The target was a PspA/IM30 family protein from unclassified Nitrospirota.

Target sequence: MMSRFRRFKSDFRTGWAKVRQGTAKVADRSLEEMEFLRLKFQLYKVEDQIKEHLRAAGERAFQLIERKGGGVLEDKEIQDLFRKVDQLKQEEARIRFEMDQIKDQG

Starting nanobody (VHH), numbered sequentially like the target: QVQLQESGGGLVQPGGSLRLSCAASGDISGVFIMGWYRQAPGHQRELVAVKASSGSAVYTESVKGRFTISRDNARKMVYLQMNSLKPEDTAVYYCNAVELPGGDLTGDDERYWGQGTQVTVSS

All structures and effects below came from comparing computed models, and none was measured.

The first mutant carried S54L in the binder's CDR2. The starting design had no reliable pose, so the serine had no known partners. Predicted affinity went down. The mutant could not be placed reliably either, which left the loss unexplained.

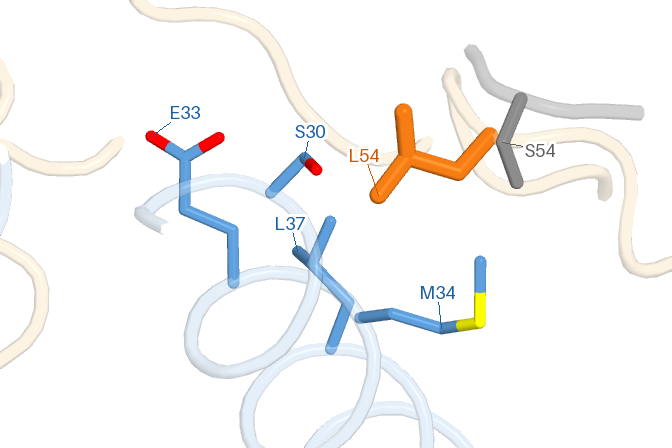
S54L near target S30, E33, M34 and L37, with the old side chain gray, the new one orange and target residues blue. The close-ups each come from a single predicted structure, whose polar contacts are dashed; only those that persist from model to model count as bonds in the text.

G30W put a large aromatic ring on a CDR1 glycine with no assigned contacts. Carrying it, the nanobody was probably a weaker binder than the starting design. No dependable pose emerged, though losing glycine's flexibility may have strained the loop.

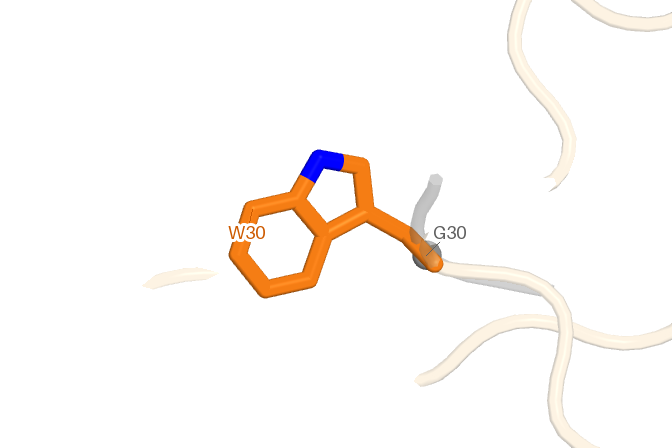
G30W, with no target residue close enough to be drawn.

I33K in CDR1 and T106R in CDR3 added positive charges at positions with no known partners. The predicted effect on affinity was detrimental. The pose remained uncertain, and neither replacement could be blamed individually.

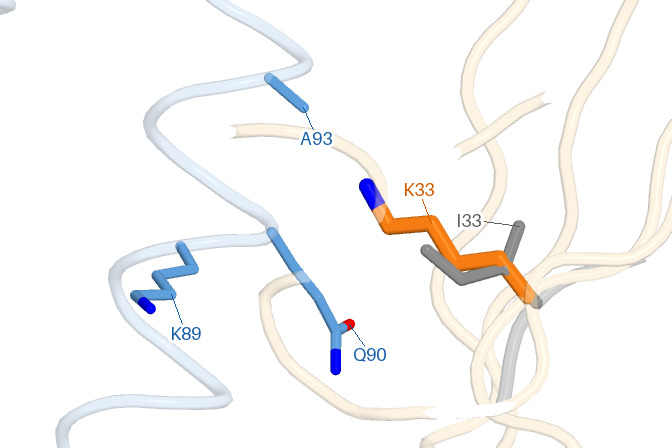
I33K near target K89, Q90 and A93.

V50Y enlarged a CDR2 valine whose contacts were likewise unknown. In the model, it made the nanobody bind worse. There was still no trustworthy pose to show why.

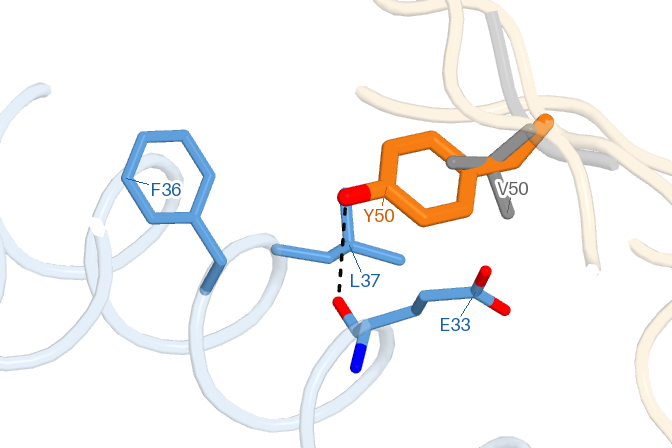
V50Y near target E33, F36 and L37.

A57M and V58Q changed neighboring CDR2 residues, neither with established contacts. Predicted affinity stayed about the same. The binding mode was still unresolved, and the starting sequence remained the working design.

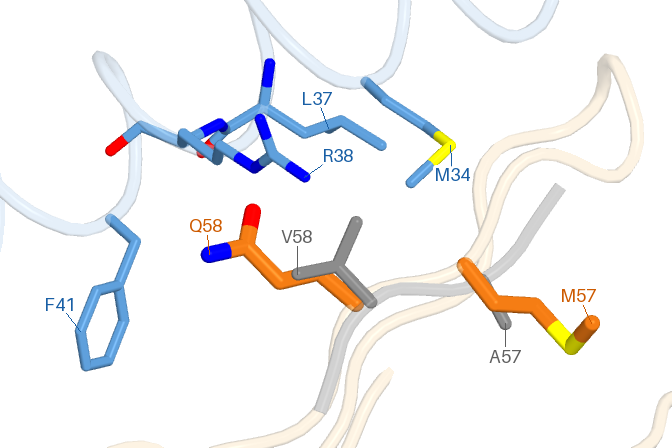
A57M and V58Q near target M34, L37, R38 and F41.

L105Y replaced a CDR3 leucine that had no defined partners. With it, the nanobody was probably a stronger binder, and this mutant became the working design. A credible pose appeared, with the tyrosine resting against target F36 and M99. Its broad ring plausibly covered these hydrophobic side chains better than leucine could.

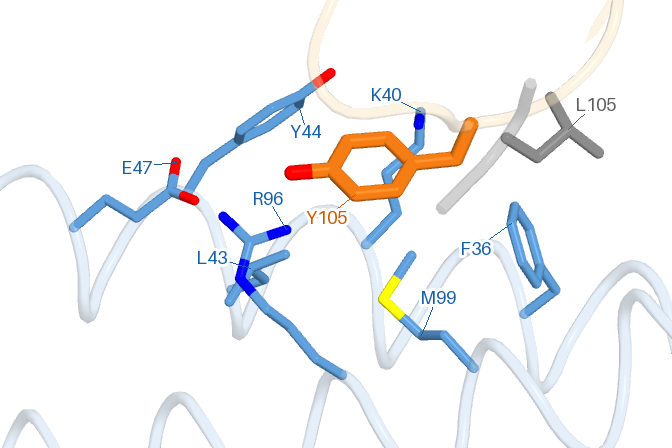
L105Y near target F36, K40, Y44 and M99.

G103A added a methyl group to a CDR3 glycine that grazed target F12 and R13. The expected effect on affinity was unfavorable. The pose became uncertain, perhaps because the loop needed a backbone conformation that glycine adopts more easily.

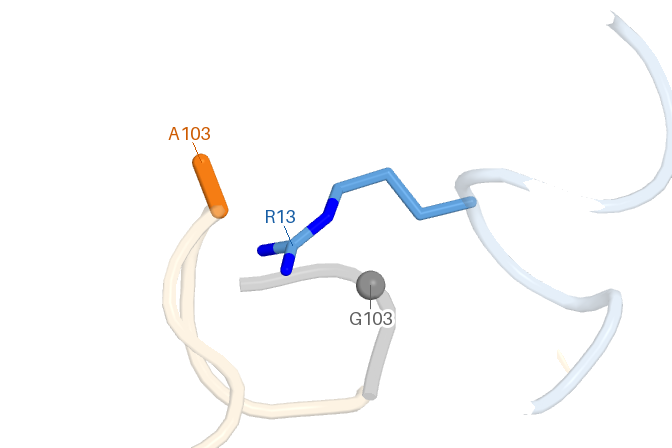
G103A near target R13.

Y105A removed the binder's ring from target F36 and M99. It was predicted to weaken binding. The model no longer settled on a pose, supporting the inference that a large aromatic side chain helped anchor CDR3.

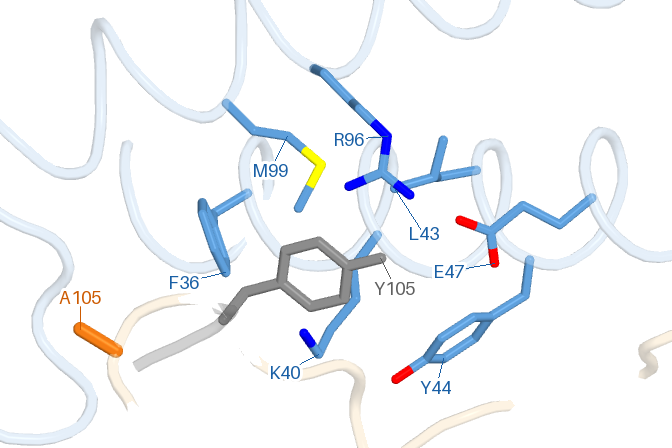
Y105A near target F36, K40, Y44 and M99.

V50T altered a binder valine that now lay against target L37 and F41. Predicted affinity fell sharply, and the complex lost its defined arrangement. Threonine has nearly the shape of valine, so the likely cost was placing a hydroxyl against a nonpolar patch.

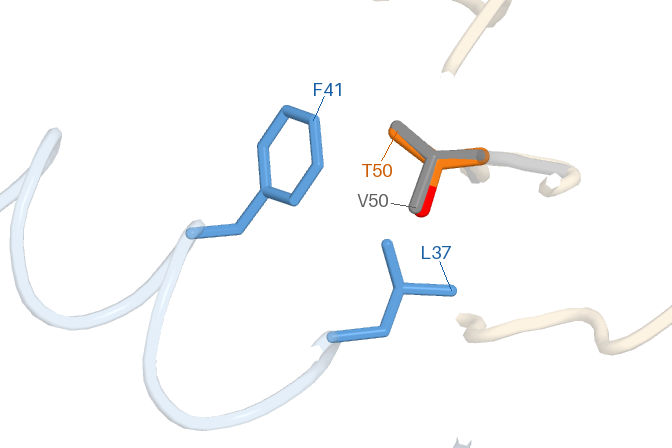
V50T near target L37 and F41.

V98L lengthened a CDR3 side chain that packed against target Y44. The mutant was probably a far weaker binder than the working design. It had no reliable pose, suggesting that leucine's longer, differently branched side chain did not fit.

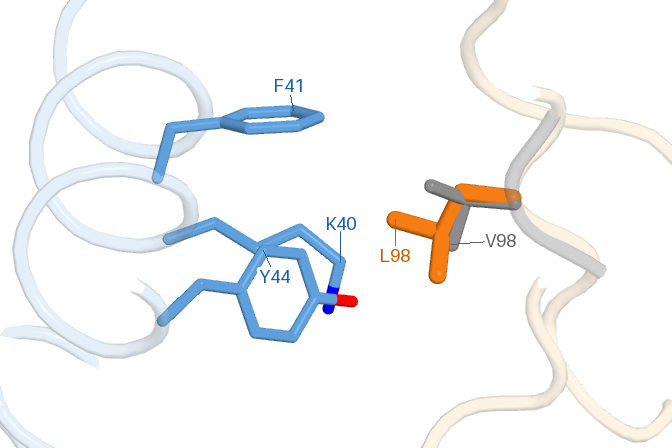
V98L near target K40, F41 and Y44.

S54Y replaced a binder serine that hydrogen-bonded to target E33. The computed effect on affinity was detrimental. The mutant could not be placed with confidence, and the tyrosine may have given up the serine's bond without finding useful packing.

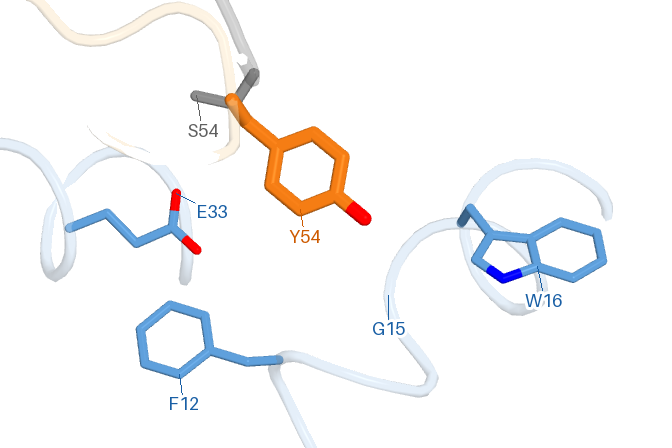
S54Y near target F12, G15, W16 and E33.

The next mutant combined S54L with N96W in CDR3. The serine had bonded to target E33, while the asparagine only brushed target F41. Together, the replacements were predicted to make the nanobody bind far better, and both entered the working design.

The pose shifted. Binder L54 lay against target R29 and E33 and hydrogen-bonded to E33 through its backbone, while binder W96 packed against target Y44. Elsewhere, binder F32 met target E33, binder I33 met target Y44, and binder Y37 gained a hydrogen bond to target D48. The wider interface probably explained the gain. S54L alone had been unfavorable in the starting sequence, but that different background could not settle each replacement's share here.

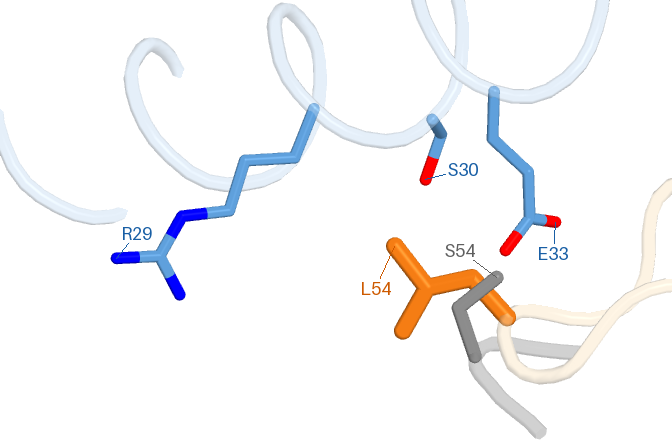
S54L near target R29, S30 and E33.

W96L exchanged the binder's ring on target Y44 for a smaller aliphatic group. Predicted affinity went down. Leucine kept no persistent contact with the target, and binder I33 also left Y44. Binder Y105 and T106 lost their hydrogen bonds to target K40 and K103, respectively. The tryptophan thus seemed to support the interface beyond its own contact.

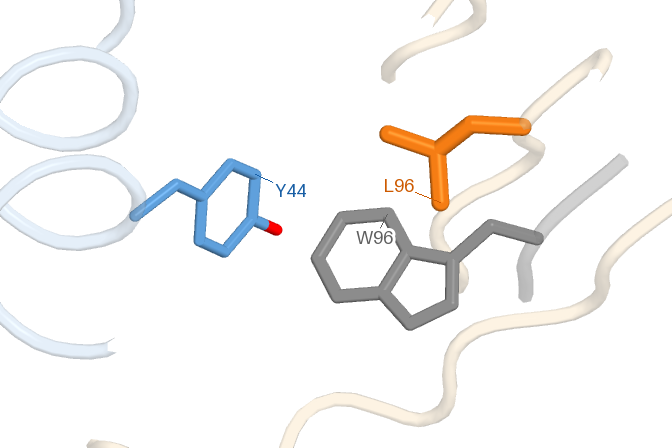
W96L near target Y44.

V58A shortened a CDR2 valine nestled among target L37, R38 and F41. Carrying it, the nanobody was probably a much weaker binder. No convincing pose remained, presumably because alanine left this largely hydrophobic site underfilled.

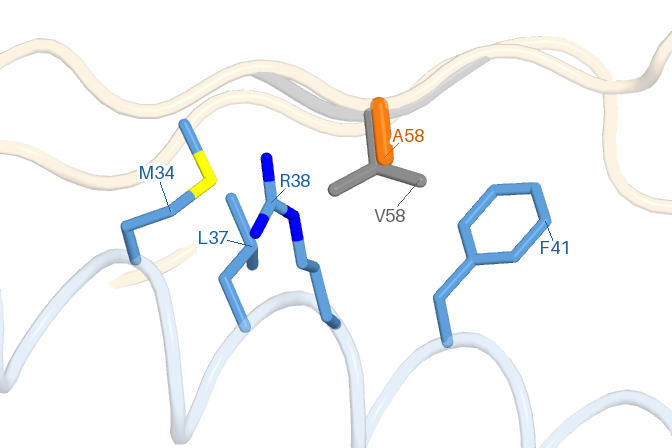
V58A near target M34, L37, R38 and F41.

G55K changed a CDR2 glycine whose backbone hydrogen-bonded to target E33. The predicted effect on affinity was strongly detrimental. The pose moved, and the lysine merely skimmed target S30, forming no salt bridge with E33. Binder F32 lost its contact with target E33, and binder T106 came away from target K103. Glycine probably allowed the turn that presented the backbone to the glutamate.

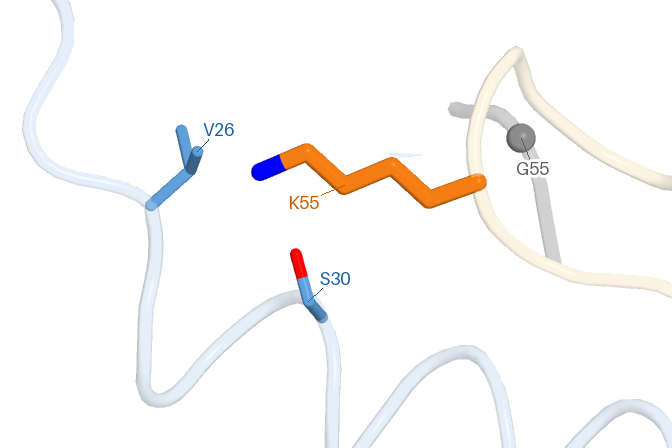
G55K near target V26 and S30.

V98L was then tested in the W96-containing working design, where the binder's valine touched target Y44 only lightly. The model indicated that it made the nanobody bind far worse. The pose again became unreliable. Light contact evidently did not imply spare room, although an effect on the loop's own shape was also possible.

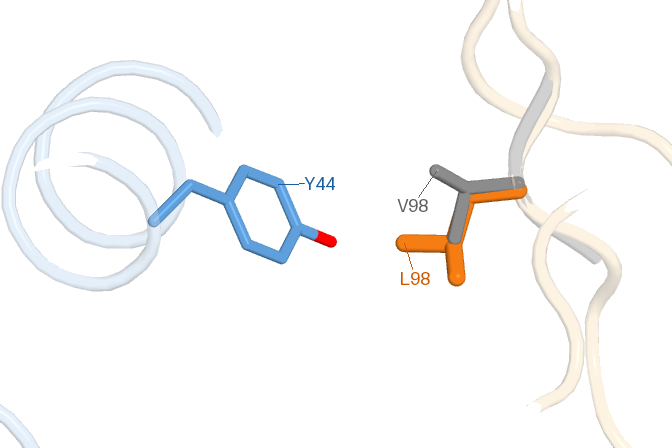
V98L near target Y44.

A57T changed a CDR2 alanine that lay at the fringe of target M34 and L37. Predicted affinity went up, and the replacement joined the working design. Threonine touched the same residues just as lightly, while binder Y105 gained packing against target E32. The local contacts did not explain the gain, which may have reflected a subtle change in how the binder sat.

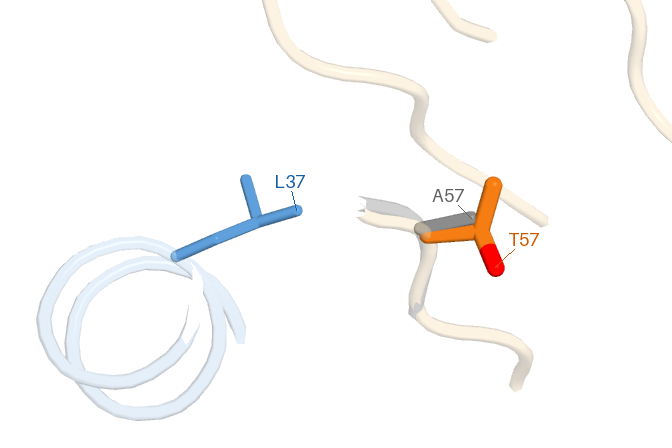
A57T near target L37.

Y59S removed a CDR2 ring that made only glancing contact with target F41. The mutant probably bound about as well as the working design, which was retained. Serine kept the marginal contact, and binder S53 lost its backbone hydrogen bond to target E33 at no evident cost. The ring seemed to contribute little.

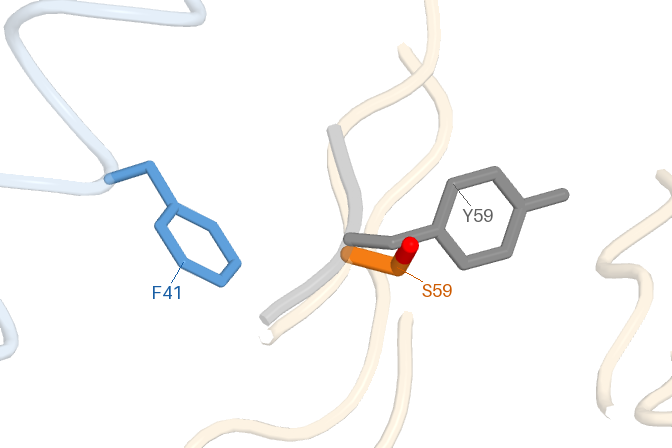
Y59S near target F41.

W96F put a smaller aromatic ring in place of the binder tryptophan lying against target Y44. The expected effect on affinity was severely detrimental, and no dependable pose remained. Since leucine had also fallen short, the site appeared to need tryptophan's size and shape, beyond hydrophobicity or aromaticity alone.

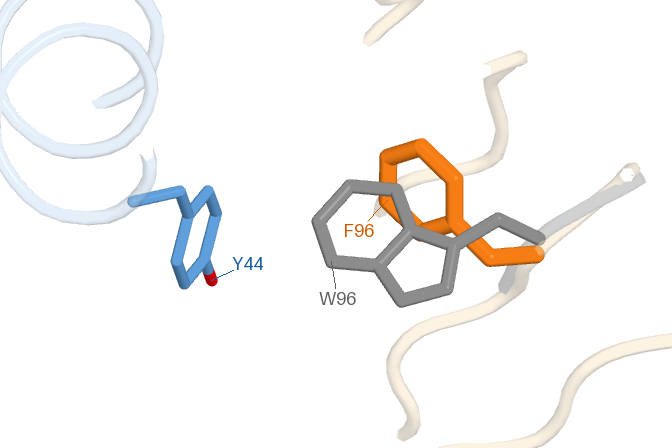
W96F near target Y44.

The best design overall carried S54L, A57T, N96W and L105Y. It had a confidently modelled interface and was predicted to bind far better than the starting nanobody.

Final sequence: QVQLQESGGGLVQPGGSLRLSCAASGDISGVFIMGWYRQAPGHQRELVAVKASLGSTVYTESVKGRFTISRDNARKMVYLQMNSLKPEDTAVYYCWAVELPGGDYTGDDERYWGQGTQVTVSS

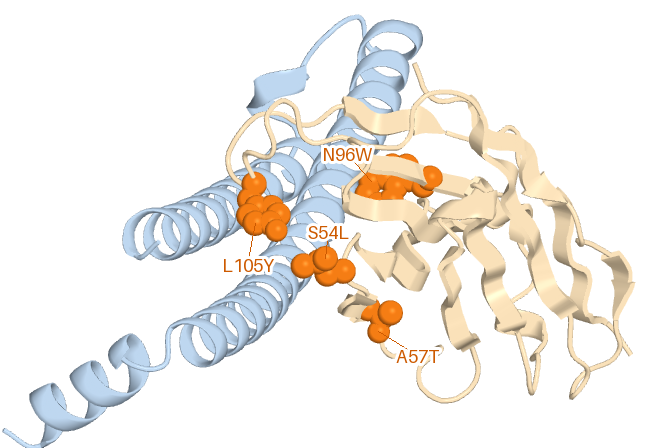
The final complex, with the target pale blue, the binder pale orange and side chains that differ from the start as orange spheres.

The predictions favored a binder that covered the target's helical face around L37, F41 and Y44 with closely fitted nonpolar groups. Valines at binder positions 50 and 58 suited L37 and F41, while tryptophan at 96 suited Y44, with valine preferred at nearby position 98. Tyrosine at binder position 105 covered target E32 and F36, and binder T106 reached target F36, M99 and K103.

Polar contacts bordered this core in the final model. Target E33 took backbone hydrogen bonds from binder residues 53 to 56, a stretch where leucine at 54 was favored in the company of W96. Binder D104 and D109 paired with target K103 and K40, and binder R45 and R111 with target D48 and E47, respectively, although these salt bridges were not tested by replacement.

The predictions argued against a polar or bulky residue at binder position 50, alanine at 58 or 105, tyrosine at 54, leucine at 98 and smaller substitutes for W96. They also favored keeping the binder's glycines at 55 and 103, while position 59 tolerated a much smaller side chain.